The starting design was a 79-residue helical minibinder set against the ABM domain-containing protein of Listeria grayi.

Target sequence: MIFIQARLTVKTEKIDTFVEKAQSLIAASTAETGNVRYELVKAVDQPNVFYMLEQWQDAAAVASHNESAHFKGFSEQSAILLEANPEITLLQPLKEGNN

Starting design: SEELAKRLKRMMSELGEKVDDKEAKEIAKEVESYDGSESLQEFVEKVLKKVDFVKNSSLRRLFIFRLSMMLVAIKLYNQ

In silico complex, binder last:
Amino acid sequence: MIFIQARLTVKTEKIDTFVEKAQSLIAASTAETGNVRYELVKAVDQPNVFYMLEQWQDAAAVASHNESAHFKGFSEQSAILLEANPEITLLQPLKEGNN
Amino acid sequence: SEELAKRLKRMMSELGEKVDDKEAKEIAKEVESYDGSESLQEFVEKVLKKVDFVKNSSLRRLFIFRLSMMLVAIKLYNQ
Repeated sequence: MIFIQARLTVKTEKIDTFVEKAQSLIAASTAETGNVRYELVKAVDQPNVFYMLEQWQDAAAVASHNESAHFKGFSEQSAILLEANPEITLLQPLKEGNN
Repeated sequence: SEELAKRLKRMMSELGEKVDDKEAKEIAKEVESYDGSESLQEFVEKVLKKVDFVKNSSLRRLFIFRLSMMLVAIKLYNQ
């Protein structure tokens, strides 16, 4: 089980366009084999900061997503929509807990 | 490795950049040095110094997006 967080800082004047494009990406990505979760959330106190929260079954599912037309197309839009570099984080669950 | 260099060159070509084999190999060597001691963000910044030839800021942002997701996939493959 693989968790990915993409922090996206959007140009203020492009927020409506960004949300529209992200909704198309979400629809296509949730239809992929091996996708468990693909959600866009908004930072309450930072109206131009969004996170894409992703969960995938395995590494093959992530690799397939990266080669998809919908991801490649969305990544190309980032040149127009974002005002900062995207910040991609791979997250891992704690296996042993807190002691 | 030679395979990672081919992947990088293919990715750069898809973005409209022409990268010679030497440049792709240099970037591949840097990417292969990732051992997890740094955050992914810090490591991406190191790789970006190697691709100074990508001057267009919009194209650099696209490259960062694609590179970051490629590195995630590579890290997962090596686990």

The binder's fourth helix, which includes positions 58 to 77, lay across target helices and strands. Binder F65 and M69 sat in a hydrophobic patch around target F71 and I88, while binder R61 reached the target's L82–N85 loop. Structures and binding effects alike were computed predictions, not measurements. Each design was made from and compared with the best so far, called the parent sequence.

The first design combined R61K and F65W. R61 had hydrogen-bonded to the target loop's backbone, and F65 had nestled against target L8, F71 and F74. Predicted affinity seemed to stay where it was, and the parent sequence was kept. K61 lost the hydrogen bonds while W65 added target L82, perhaps an even trade.

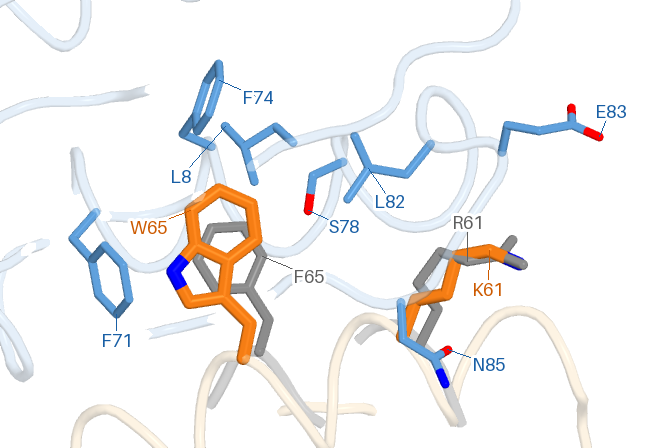
F65W and R61K near target F71, F74 and L82, with old side chains gray, new ones orange and target residues blue. These views use one predicted model apiece and draw its polar contacts as dashes; the text goes by what most predictions agree on, which may be fewer bonds.

R61E and M69Q replaced the loop-binding arginine and a methionine touching target I4, N66, F71 and I88. One would expect this variant to bind far more weakly. It could not be placed reliably on the target; charge reversal at the loop and added polarity in a hydrophobic patch were both plausible causes.

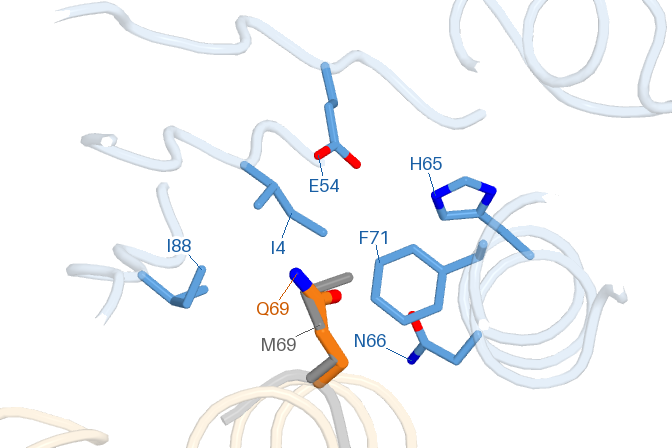
M69Q among target I4, N66, F71 and I88.

F65W and K75Y changed the central aromatic residue and a lysine resting on target L90. The prediction was enhanced binding, and this became the parent sequence. W65 exchanged target I88 for L82, and Y75 stayed on target L90. A ring may cover that leucine better than lysine does, though neither substitution was tested alone.

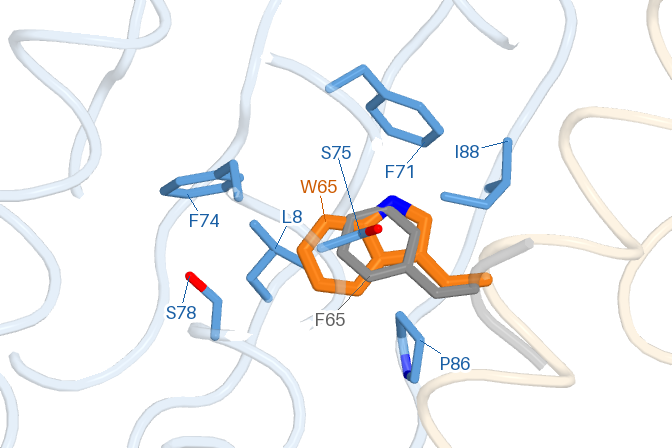
F65W among target L8, F71, F74 and P86.

R61Q and R66F removed the arginine on the target loop and another hydrogen-bonded to target K72 and S75. What this did to predicted binding was reduce it sharply. No dependable arrangement emerged, possibly because the arginines' polar contacts had helped position the helix.

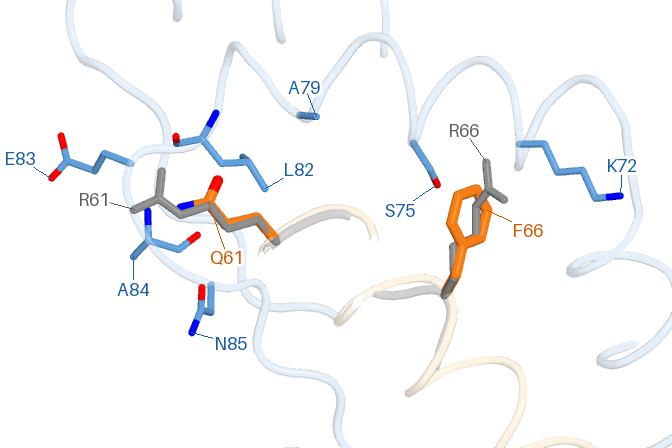
R61Q and R66F with target K72, S75 and L82–N85.

R61Q was next paired with V72A, at a valine touching target I4 and L90. Modelled affinity appeared lower. Q61 held only N85 and P86 of the target loop, and A72 merely grazed target L90, suggesting that the shorter side chains left surface uncovered.

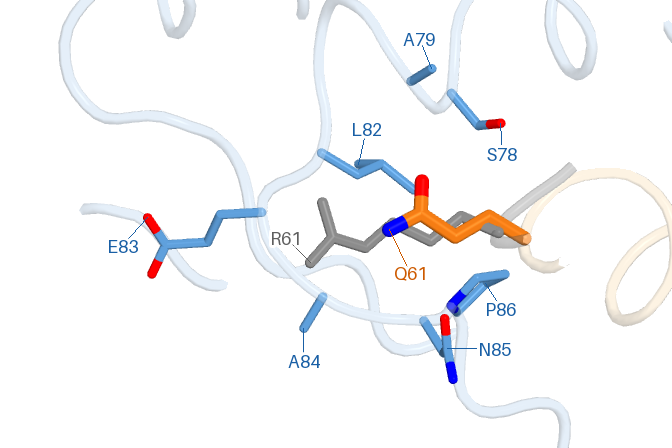
R61Q beside the target's L82–P86 loop.

M69R and L76I altered the methionine on target I4, N66 and F71 and a leucine on target I2, A59 and L90. One would expect about equally tight binding, so neither was kept. I76 preserved the leucine's contacts. R69 lost target I4 but formed a salt bridge with target E54, which may have offset the cost of burying a charge.

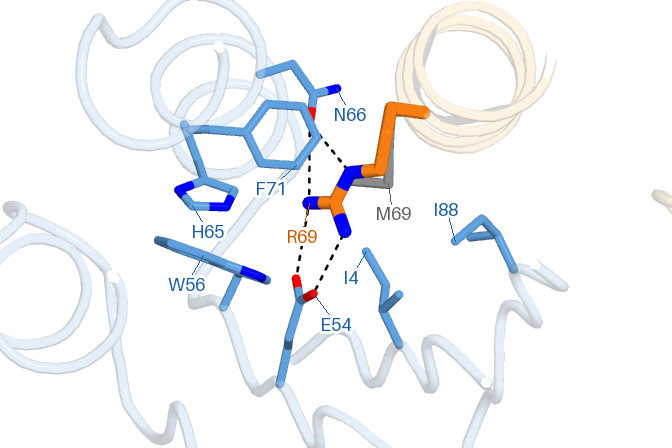
M69R with target I4, E54, N66 and F71.

R61N and I64L both faced the target loop, where R61 had spanned L82–P86 and I64 had met N85 and P86. The prediction was reduced binding. L64 kept its partners, but N61 reached only target P86, making the short asparagine the likelier cause.

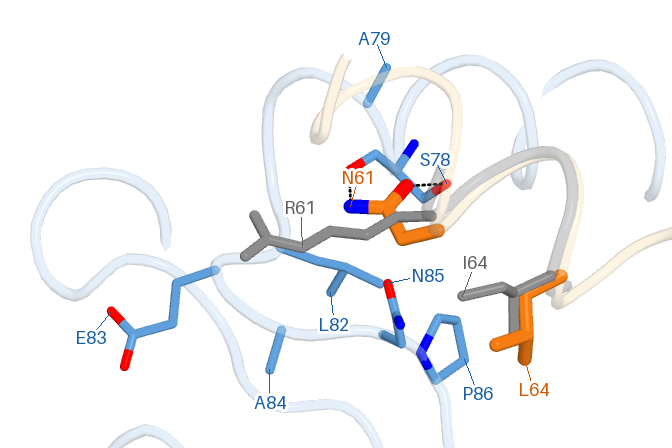
R61N and I64L along target L82–P86.

I64L returned with L76V, changing the isoleucine on the target loop and the leucine on target I2, A59 and L90. What this did to computed binding was essentially nothing. Both replacements retained their contacts, suggesting some latitude in aliphatic shape.

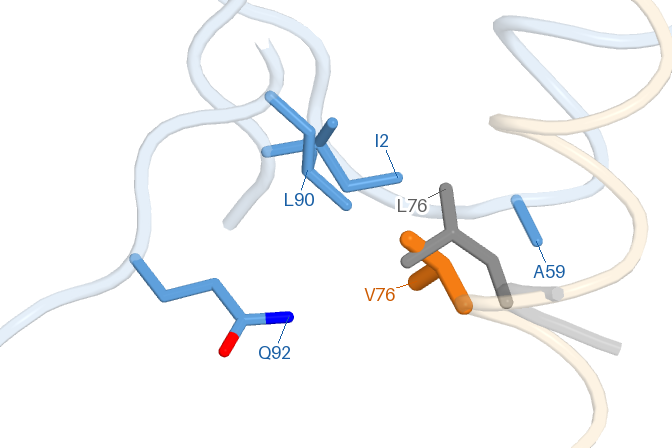
L76V with target I2, A59, L90 and Q92.

L62M and Y77E replaced a leucine against target S75, E76 and A79 and a tyrosine skimming target A59. Predicted affinity seemed little changed. M62 let go of target S75, and E77 only brushed target A59 and A63, probably too peripheral for its charge to matter.

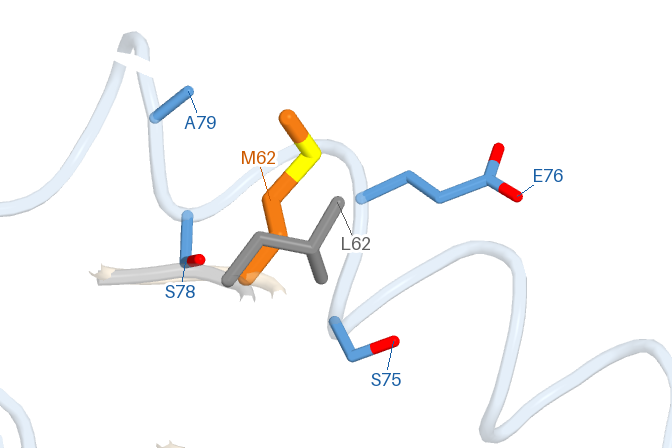
L62M beside target S75, E76, S78 and A79.

W65F and L76V shrank the tryptophan in the central patch and the leucine on target I2, A59 and L90. One would expect this variant to bind about as tightly as the parent sequence. F65 traded target L82 for I88 and V76 kept its partners, so either ring apparently suited the patch.

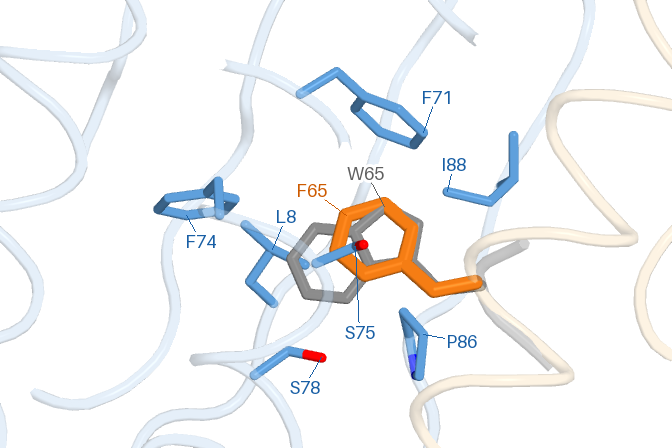
W65F among target L8, F71, F74 and I88.

L40F, in the binder's third helix, and S68A changed residues that both touched target I88. The prediction was weaker binding. A68 kept that contact, but F40 scarcely made it, and binder Q41 left target E87. The pair may have fitted less closely against this strand.

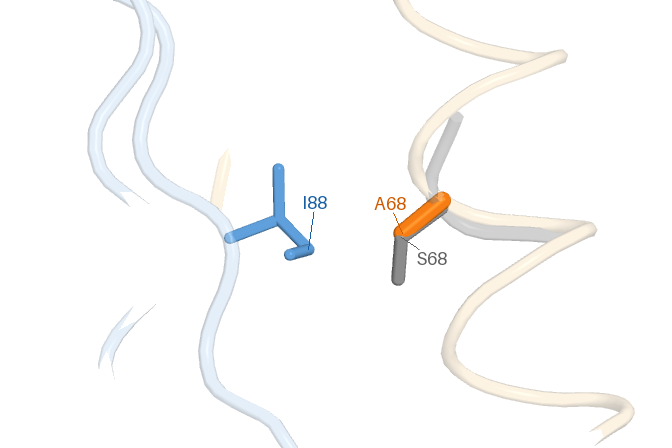
S68A beside target I88.

A73I and L76Q replaced an alanine on target A63 and the leucine on target I2, A59 and L90. What this did to predicted binding was negligible. I73 added target V62 while Q76 retained only target I2, so gain and loss may have cancelled.

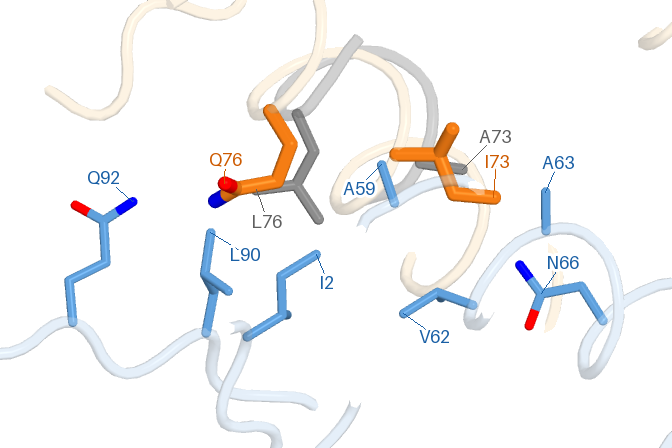
A73I and L76Q with target I2, V62, A63 and L90.

L40F and A73P changed the leucine on target I88 and the alanine on target A63. Modelled affinity appeared higher, and both entered the parent sequence. F40 lay against target I88 and L90, while binder M69 and V72 gained target I88 and V62, respectively. Proline often bends a helix and may have reseated this one, although its contribution was not isolated.

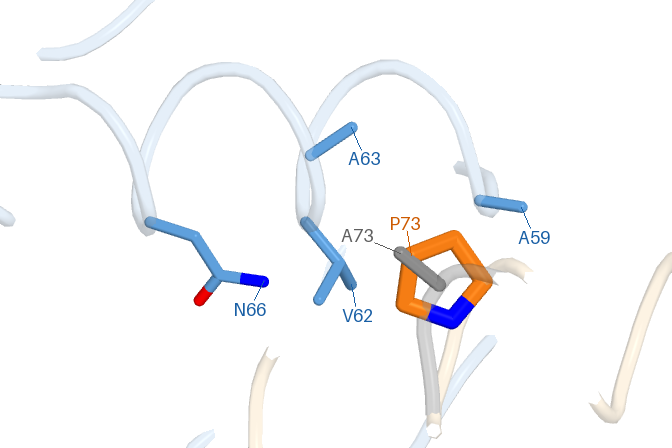
A73P with target A59, V62, A63 and N66.

R66D and M69S shortened the arginine on target F71, K72 and S75 and the methionine in the hydrophobic patch. One would expect far weaker binding. D66 kept only a hydrogen bond to target S75, and S69 lost target I4 and I88, probably hollowing out the interface.

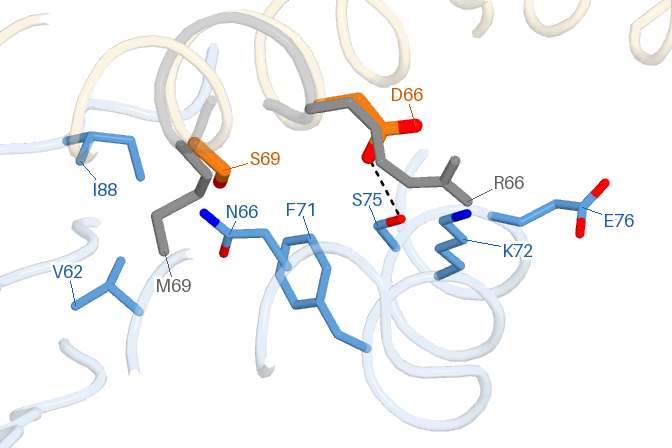
R66D and M69S with target N66, F71, K72 and S75.

S58G and R61Q replaced a serine touching target I80 and the loop-binding arginine. The prediction was reduced binding. G58 made no lasting contact, and Q61 lacked the hydrogen bonds to the target backbone. Glycine may also have loosened the helix.

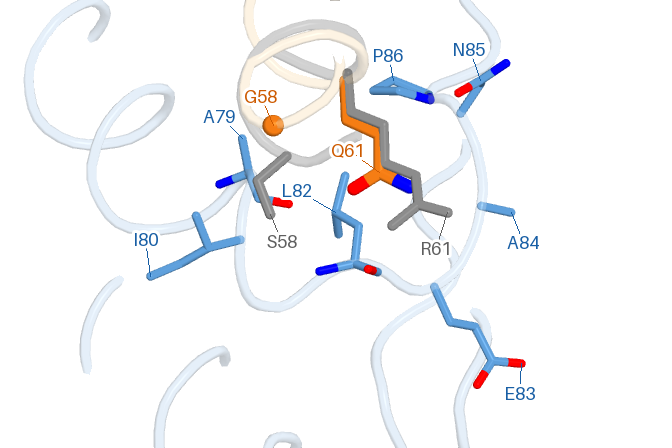
S58G and R61Q near target I80 and L82–P86.

E14K, in the binder's first helix, and R61Y altered the salt-bridge partner of target K72 and the arginine on the loop. What this did to computed binding was essentially nothing. The bridge vanished, but Y61 covered target L82–P86 and hydrogen-bonded to the backbone of target E83, apparently standing in for arginine.

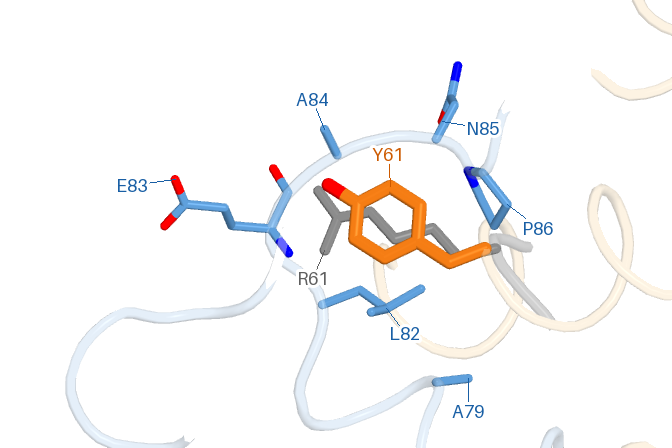
R61Y along target L82–P86.

R61K and L62V changed that arginine and the leucine on target S75, E76 and A79. Predicted affinity seemed higher, and this became the parent sequence. K61 lay along target L82–N85, and binder V62 kept the leucine's partners. Binder L15 gained target E76 and binder S58 hydrogen-bonded to the backbone of target A79, perhaps because the smaller valine allowed a closer approach.

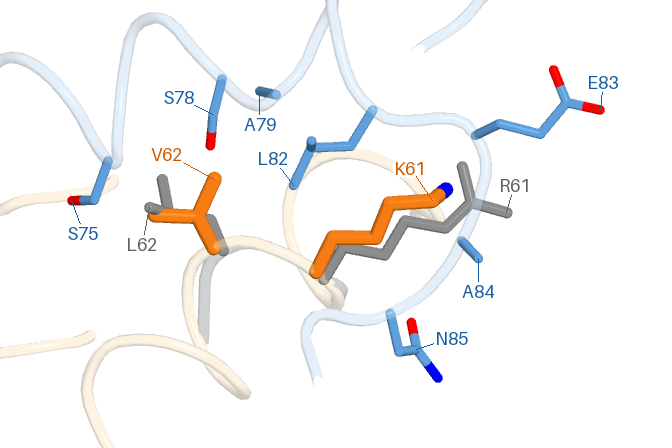
R61K and L62V with target S75, A79 and L82–N85.

K61N and W65R replaced the lysine on the target loop and the tryptophan among target L8, F71 and F74. One would expect much weaker binding. R65 formed a salt bridge with target E54 but lost target S75, S78 and L82, and binder R66 lost its hydrogen bonds. The bridge apparently could not repay the lost packing.

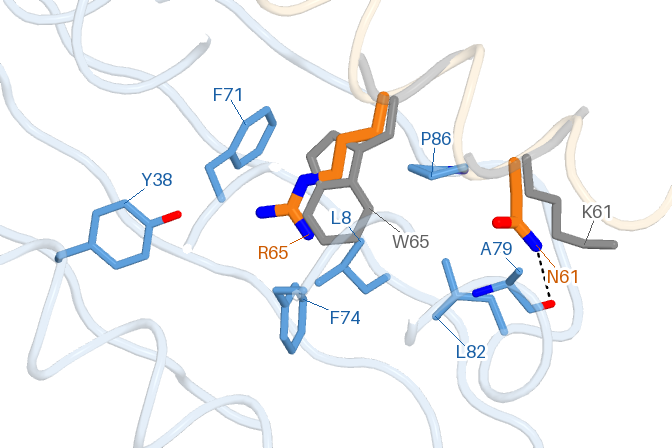
K61N and W65R with target L8, F71, F74 and L82.

I64V and I74V trimmed an isoleucine touching target N85 and another with no lasting partner on the target. The prediction was reduced binding, and the parent sequence stood. V64 still met target N85, while binder L15 left target E76. The contacts did not clearly explain the result.

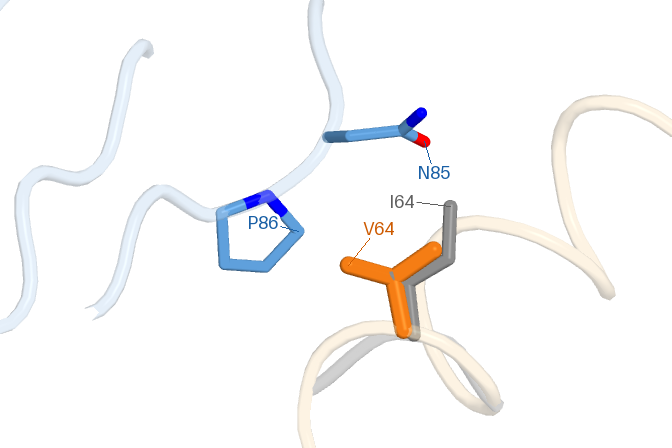
I64V beside target N85 and P86.

The best design overall carried L40F, R61K, L62V, F65W, A73P and K75Y, and was predicted to bind far better than the start, with a confidently modelled interface.

Final sequence: SEELAKRLKRMMSELGEKVDDKEAKEIAKEVESYDGSESFQEFVEKVLKKVDFVKNSSLRKVFIWRLSMMLVPIYLYNQ

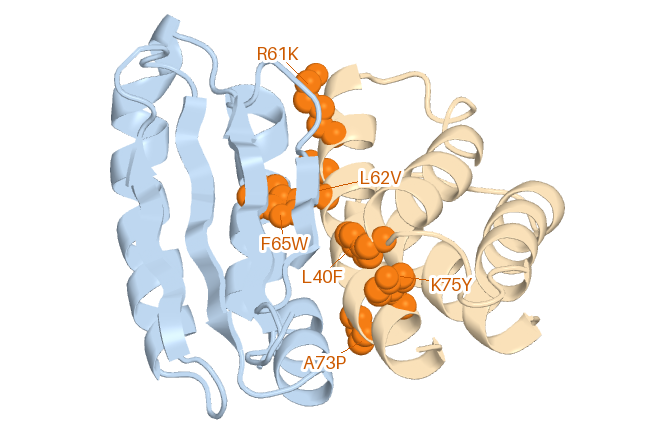
The final complex, with the target pale blue, the binder pale orange and side chains that differ from the start as orange spheres.

For this target, the predictions favored a helix with an aromatic residue at binder position 65 and a long side chain at 69 over the patch around target F71. They favored arginine at binder position 66, and lysine, arginine or tyrosine at 61 to span the target loop. Binder V72 and an aliphatic residue at 76 extended the hydrophobic face, while F40 with P73, W65 with Y75, and K61 with V62 helped as pairs. Because substitutions always came together, the warnings are inferences: the predictions disfavored designs with asparagine, glutamine or glutamate at 61, arginine at 65, aspartate or phenylalanine at 66, serine or glutamine at 69, or smaller side chains at 58, 64, 68 and 72.